A nanobody against a Cytophagales cupin

A loop lysine, held between two binder aspartates in the starting model, marked this site on a cupin from Cytophagales. Both the complexes and the binding outcomes described here were computed, not measured.

Target sequence: MNKEEIERGDRFMLVDAVEYTTDSITSRPIIKKLSGTVVATAFNAGKNLLEGTSPFDTLIQITEGTAQVFIESRAITLKVGEAIVIPAHMRSSMAAIARFKMVTTIIKSGYEDVS

Starting nanobody: DVQLVESGGGLVQPGGSLRLSCAASGRTVSTYRMGWFRQAPGKAREFVVAIRGDSTLNDAVSLEGRFTISRDNAKNTVYLQINSLRPEDTAVYYCASTEGSSWIIDLSEDEFDYWGQGTLVTVSS

Predicted structure:
Amino acid sequence: MNKEEIERGDRFMLVDAVEYTTDSITSRPIIKKLSGTVVATAFNAGKNLLEGTSPFDTLIQITEGTAQVFIESRAITLKVGEAIVIPAHMRSSMAAIARFKMVTTIIKSGYEDVS
Amino acid sequence: DVQLVESGGGLVQPGGSLRLSCAASGRTVSTYRMGWFRQAPGKAREFVVAIRGDSTLNDAVSLEGRFTISRDNAKNTVYLQINSLRPEDTAVYYCASTEGSSWIIDLSEDEFDYWGQGTLVTVSS
């Protein structure tokens, strides 16, 4: 089976949409359109998304393991089945103390306003 | 002011290799998310690979592991190594960076603030 694109019309486990790779962060698009994206991501232990922002709201859903999320320096632990929406333009980071997987969803119909 | 200058493009034979360079000024490559995009004739610009710290996003437009990103912090430069070149790799390749604040999670050009002029890679058919 080709791992580059999820087979349309067939069921799959979200946790299987992406696999860990050696010592890295790995992403696989589930849906990628100009109007929005759904991307599966696997973090090996010790990997981080350094502090940053997005011009869009980002829905994060944990599919395996436990993620440490920092939003404006507030620490939030997300476990499998939990989700959070990171607001557009809000400074955020993530840390993988142990490995974890997530799915992110972004809708891009227009840019989010800066408040 | 951030300036990105790509180099290393040219005409290559199928099966060959090229290393593209992106020299950055105004900001350090170690503090900014850096990535490569490409635009084939008549197509939308598409994500190839990005690096932030010691990690790499592998959502490269079905590139089969032939594309590798690296950086040299001392030279403030990122590289794209392209192996096993195919005619379908013919494109203008762009280096891009964020203002040091963007996640590269949706793998789109919307996450990048600064762009180089591009360097043309032509793979003979």

Numbering runs sequentially along each chain, and all mutations are in the binder. Initially, CDR3 Asp106 and Asp110 formed salt bridges with that lysine, target Lys108, while binder Trp103 lay among target Leu49, Ile60, Ile86 and Met94.

1. Ser55Arg + Asp106Lys + Leu107Val was predicted to be strongly deleterious, and no reliable pose emerged. Binder Asp106 had paired with target Lys108, so a lysine there may have turned attraction into repulsion. The shorter valine could also have lost Leu107's packing against target Ser27.

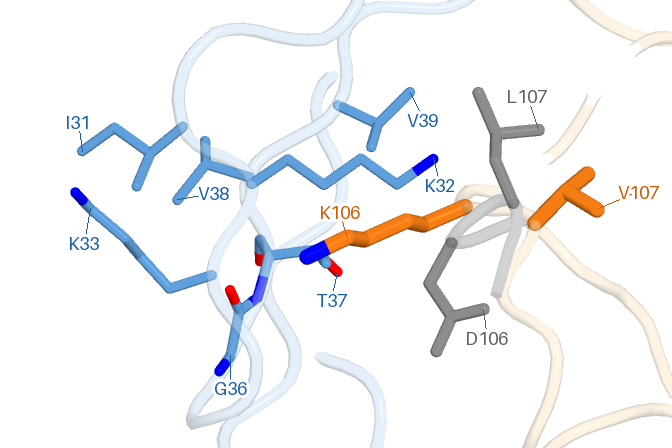
Asp106Lys and Leu107Val overlaid on the earlier pose near target Lys32, Thr37 and Val39, with old side chains gray, new ones orange and target residues blue. Here and below, any dashes link polar atoms that lie close in one sampled model; a bond that most other predictions lack is treated as absent in the text.

2. With Ile105Tyr + Asp110Leu, computed binding fell steeply. The complex could not be modeled confidently, but tyrosine may have been too bulky for isoleucine's place against target Met102 and Thr104, and leucine could not keep the salt bridge to target Lys108.

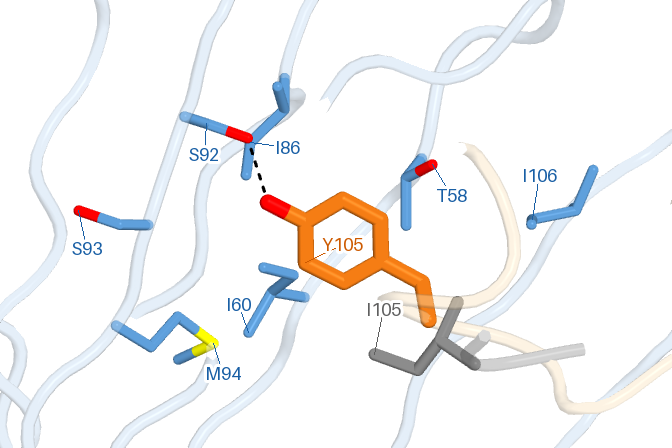
Ile105Tyr near target Ile60, Ile86 and Met94.

3. Predicted affinity was much lower for Asp54Leu + Ser55Ala + Asp59Tyr + Ser102Val, whose pose was uncertain. The original residues had made only glancing contact or none that lasted, so the interface offered no clear explanation.

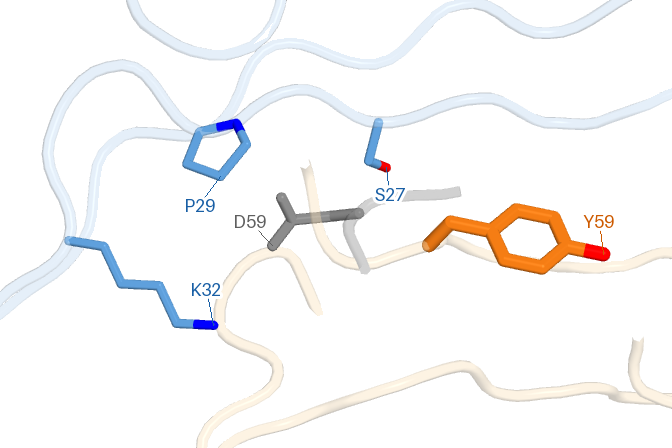
Asp59Tyr overlaid on the earlier pose beside target Ser27, Pro29 and Lys32.

4. Leu57Val + Asp59Gly + Ser102Tyr was far inferior by the score and gave no dependable pose. The replaced residues had only brushed target Ile25, Ser27 and Thr53, respectively, leaving the cause unclear.

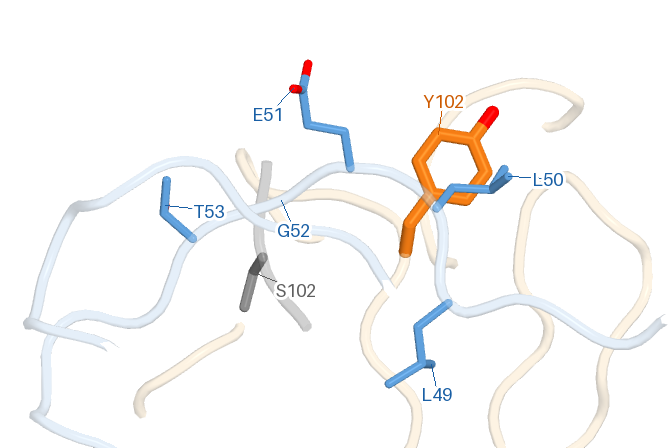
Ser102Tyr overlaid on the earlier pose beside target Leu49 through Thr53.

5. Asn58Glu + Ser101His + Ser108His was expected to reduce affinity greatly, and its placement was unresolved. Binder Ser101 had hydrogen-bonded to target Thr53 through the backbone, and binder Ser108 to target Lys108. Histidine rings may have crowded either contact.

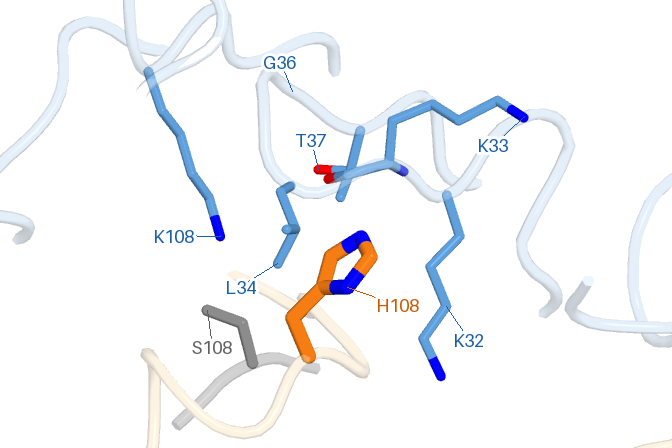
Ser108His near target Lys32, Thr37 and Lys108.

6. For Arg52Phe + Asp54Ser + Asp106Ile + Leu107Ile, computed binding went down, without a trustworthy pose. Removing the Asp106 charge sacrificed a salt bridge to target Lys108, a plausible but unisolated cause. The starting design remained the running best.

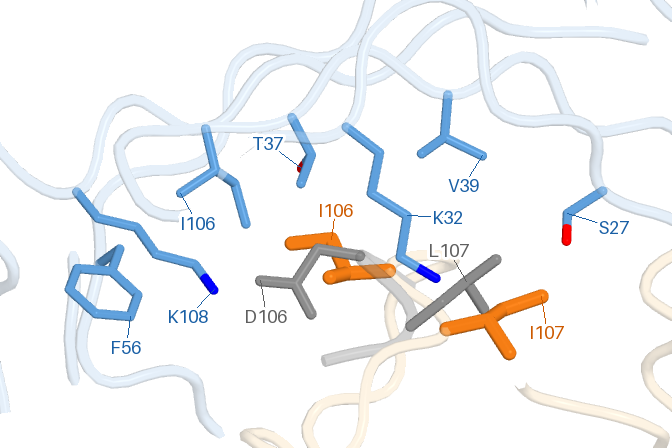
Asp106Ile and Leu107Ile near target Ser27, Thr37, Ile106 and Lys108.

7. Arg52Phe + Ser101Gly + Ile105Val + Phe112Tyr was predicted to be strongly beneficial and became the running best. The pose shifted. Binder Val105 kept contact with target Met102, exchanged Thr104 for Val39 and Thr41, and gained a backbone hydrogen bond to Ser27. In CDR2, Ser55 and Thr56 now hydrogen-bonded to the backbones of target Asn48 and Ile25.

Binder Phe52 still lay against target Leu49 and Leu50 but lost arginine's hydrogen bond, Gly101 lost its backbone bond to target Thr53, and Tyr112 made no steady contact. The smaller CDR3 side chains may have let the binder settle against the target strand, though no mutation could be credited alone.

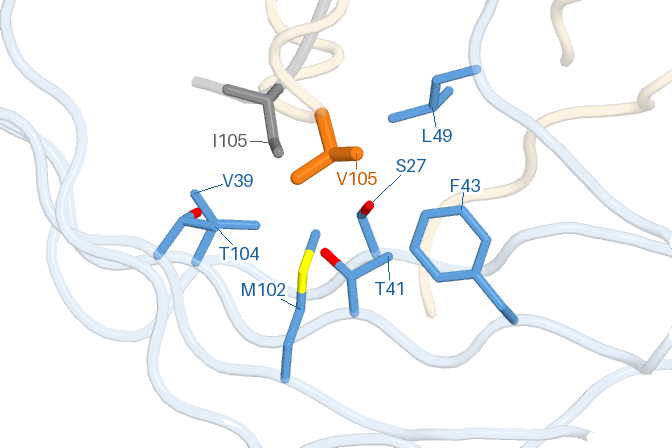
Ile105Val among target Ser27, Val39, Thr41 and Met102.

8. Predicted affinity was higher with Phe52Asp + Ile104Thr + Asp113Ala, and all three were carried forward. Binder Asp52 preserved the packing on target Leu49 and Leu50 and restored a hydrogen bond to the Leu50 backbone, perhaps contributing to the gain. Binder Thr104 gave up isoleucine's packing on target Ser54 and Ile106, while Trp103 traded target Leu49 for Thr53 and Ser54. Binder position 113 stayed clear of the target.

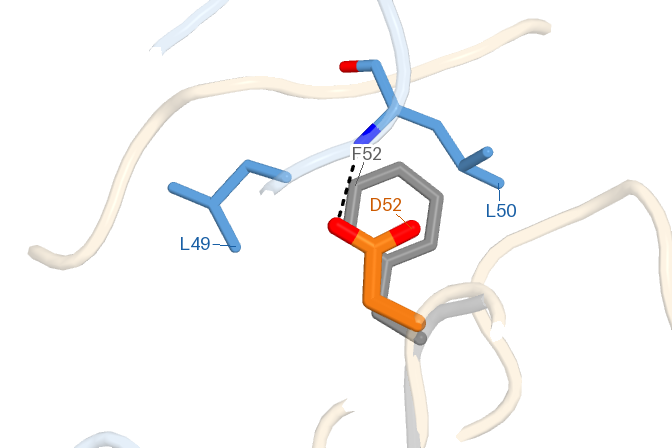
Phe52Asp beside target Leu49 and Leu50.

9. Leu57Asp + Ser108Tyr sent computed binding sharply down and left no convincing pose. Aspartate put a charge where leucine had covered the hydrophobic target Ile25, and tyrosine replaced a compact hydrogen-bond partner of target Lys108. Either could have been responsible.

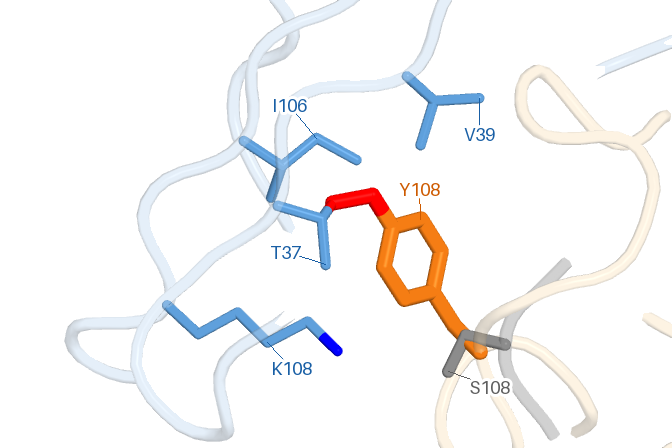
Ser108Tyr near target Thr37, Val39, Ile106 and Lys108.

10. Ser55Thr + Thr56Ile + Ser102Tyr was predicted to be neutral and was not retained. Binder Thr55 and Ile56 preserved the hydrogen bonds to the backbones of target Asn48 and Ile25, adding packing on Ile25 and Ser24, respectively. Binder Tyr102 reached target Ser54 and Pro55, while Val105 swapped target Met102 for Leu49. The extra packing brought no evident net benefit.

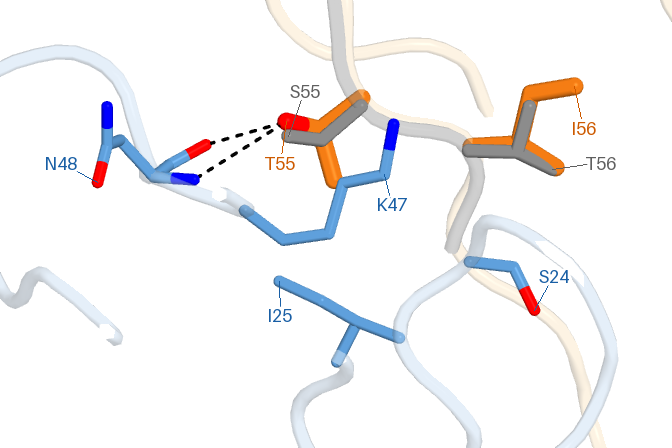
Ser55Thr and Thr56Ile beside target Ser24, Ile25, Lys47 and Asn48.

11. Leu57Trp + Asn58Val + Ser102Met was inferior by the score. The tryptophan extended beyond target Ile25 to Ser27 and Leu49, but Val58 retained only its backbone pairing, losing asparagine's hydrogen bond to target Ser24 and packing on Thr26. Binder Val105 also lost its backbone bond to target Ser27, and Met102 made only slight contact, like the serine before it. The lost polar contacts may have outweighed the larger hydrophobic surface.

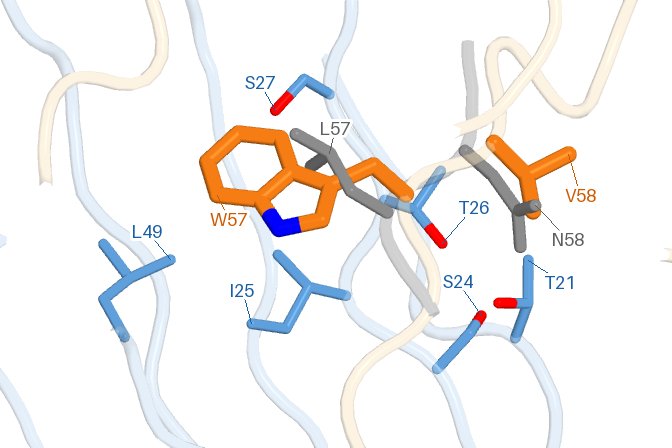
Asn58Val and Leu57Trp near target Ser24 through Ser27 and Leu49.

12. A large drop in affinity was predicted for Asp52Glu + Asp54Ser + Ser55Leu + Ser108Asn, which had no well-defined pose. Longer side chains may have disturbed the hydrogen bonds from binder positions 52 and 108 to target Leu50 and Lys108, and leucine lacked the hydroxyl that Ser55 could offer target Asn48.

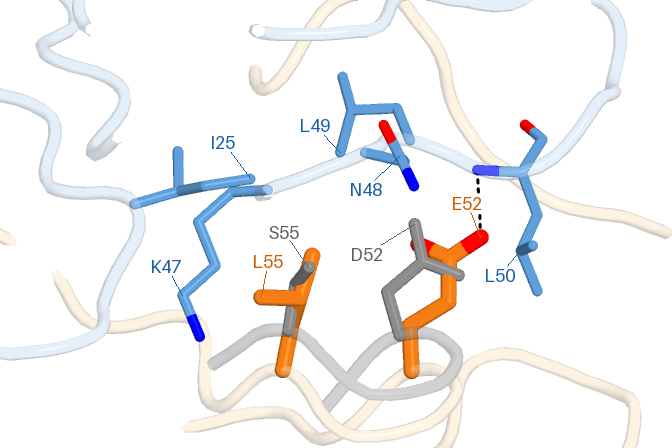
Ser55Leu and Asp52Glu beside target Ile25 and Lys47 through Leu50.

13. Gly53Ala + Ser55Gly + Thr104Asp was predicted to be highly deleterious, with the binder's position uncertain. Binder Gly53 and Thr104 had merely grazed the target, whereas Ser55 had packed on target Lys47 and bonded to Asn48. Losing that serine or altering loop flexibility were possible causes.

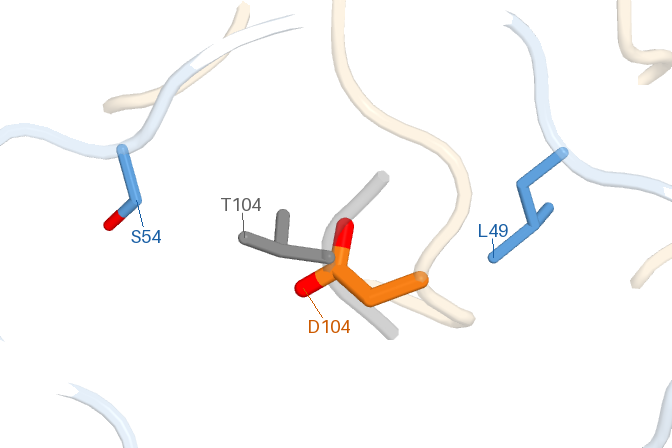
Thr104Asp overlaid on the earlier pose near target Leu49 and Ser54.

14. Arg33Met + Ser102Gly was expected to enhance affinity and became the running best. Where serine had made only passing contacts, Gly102 formed a backbone hydrogen bond with target Thr53. Neighboring Trp103 left target Thr53 and Ser54, returned to Leu49 and hydrogen-bonded to Ser92. Glycine's conformational freedom may have allowed this, although CDR1 Met33, which like arginine only skimmed target Leu49, could also have contributed.

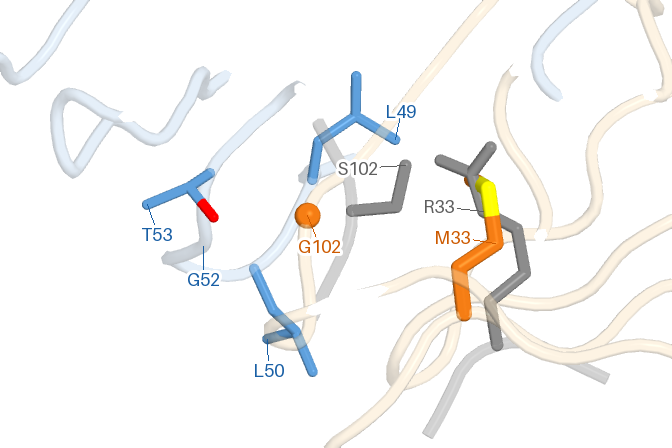
Ser102Gly and Arg33Met near target Leu49, Leu50, Gly52 and Thr53.

15. Computed binding went down heavily with Asp54Gly + Thr56Ser + Val105Leu + Asp106Ser. Binder Leu105 scarcely reached target Val39, losing valine's packing on Thr41, Met102 and Thr104 and its backbone bond to Ser27. Binder Ser106 lost both target Thr37 and the Lys108 salt bridge. In CDR2, Ser56 kept its backbone pairing and Gly54 lost only a faint contact, so the CDR3 changes seemed the likelier cause.

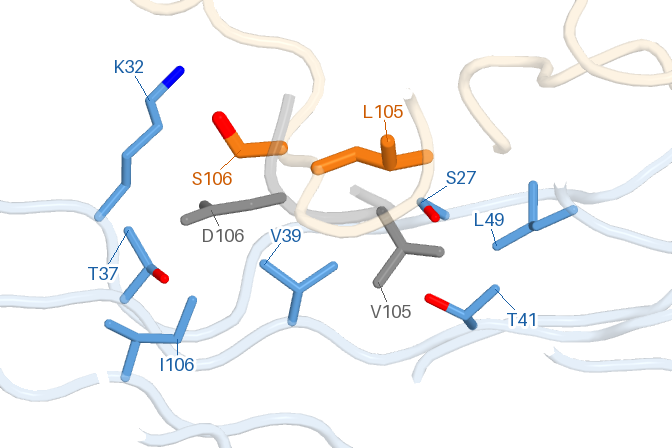
Val105Leu and Asp106Ser near target Ser27, Thr37, Val39 and Thr41.

16. Val29Ile + Asp52Arg + Thr56Ile + Glu111Ala had much lower predicted affinity. Binder Arg52 lost target Leu49 and moved its hydrogen bond from the backbone of Leu50 to that of Glu51. Alanine abolished Glu111's hydrogen bond to target Ser54 and packing on Phe56. These losses probably mattered more than binder Ile29, which made no steady contact, or Ile56, which kept its backbone pairing.

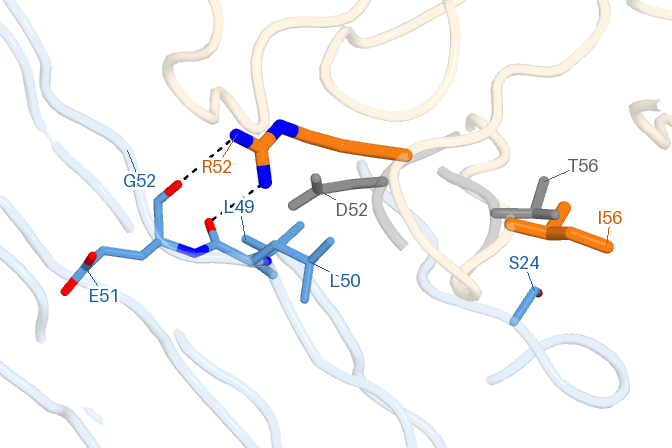
Asp52Arg and Thr56Ile near target Ser24 and Leu49 through Gly52.

17. Asp54Tyr + Ser55Arg + Asp59Glu was far inferior by the score, and no credible pose was found. Arginine may have been too large for serine's place against target Ile25, Lys47 and Asn48, and removing an acid while adding a base beside Lys47 could have been unfavorable.

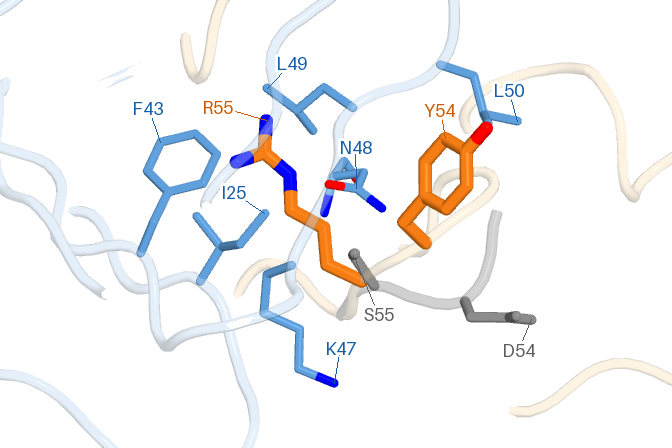
Ser55Arg and Asp54Tyr overlaid on the earlier pose near target Ile25, Lys47 and Asn48.

Candidate 14 was the best overall, with a confidently modeled interface and much higher predicted affinity than the start. It carried Arg33Met + Arg52Asp + Ser101Gly + Ser102Gly + Ile104Thr + Ile105Val + Phe112Tyr + Asp113Ala.

Final nanobody: DVQLVESGGGLVQPGGSLRLSCAASGRTVSTYMMGWFRQAPGKAREFVVAIDGDSTLNDAVSLEGRFTISRDNAKNTVYLQINSLRPEDTAVYYCASTEGGGWTVDLSEDEYAYWGQGTLVTVSS

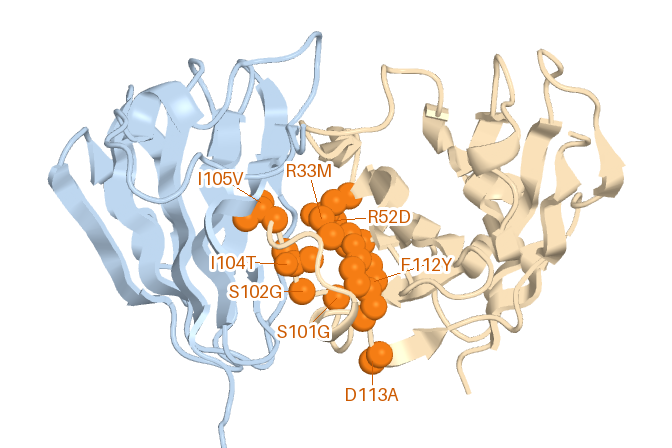
The final complex, with the target pale blue, the binder pale orange and side chains differing from the start shown as orange spheres.

The predictions favored a binder that paired its backbone with target Ile25 and Ser27, through Thr56, Asn58, Ala60 and Val105. Around that strand they favored leucine at binder 57, asparagine at 58, a small hydroxyl side chain at 55, and aspartate at 52 beside the target Leu50 backbone. In CDR3, glycines at 101 and 102 preceded Trp103, which occupied the hydrophobic patch of target Leu49, Ile60, Ile86 and Met94 and was never mutated. A compact valine suited binder 105. Target Lys108 was best met by Asp106, Ser108 and Asp110, with binder Glu111 against target Ser54 and Phe56.

The predictions argued against removing those acids or Asp54, enlarging binder 105 or 108, and putting bulky residues or ones lacking a hydroxyl at 55. Because every candidate combined mutations, each of these preferences remained an inference.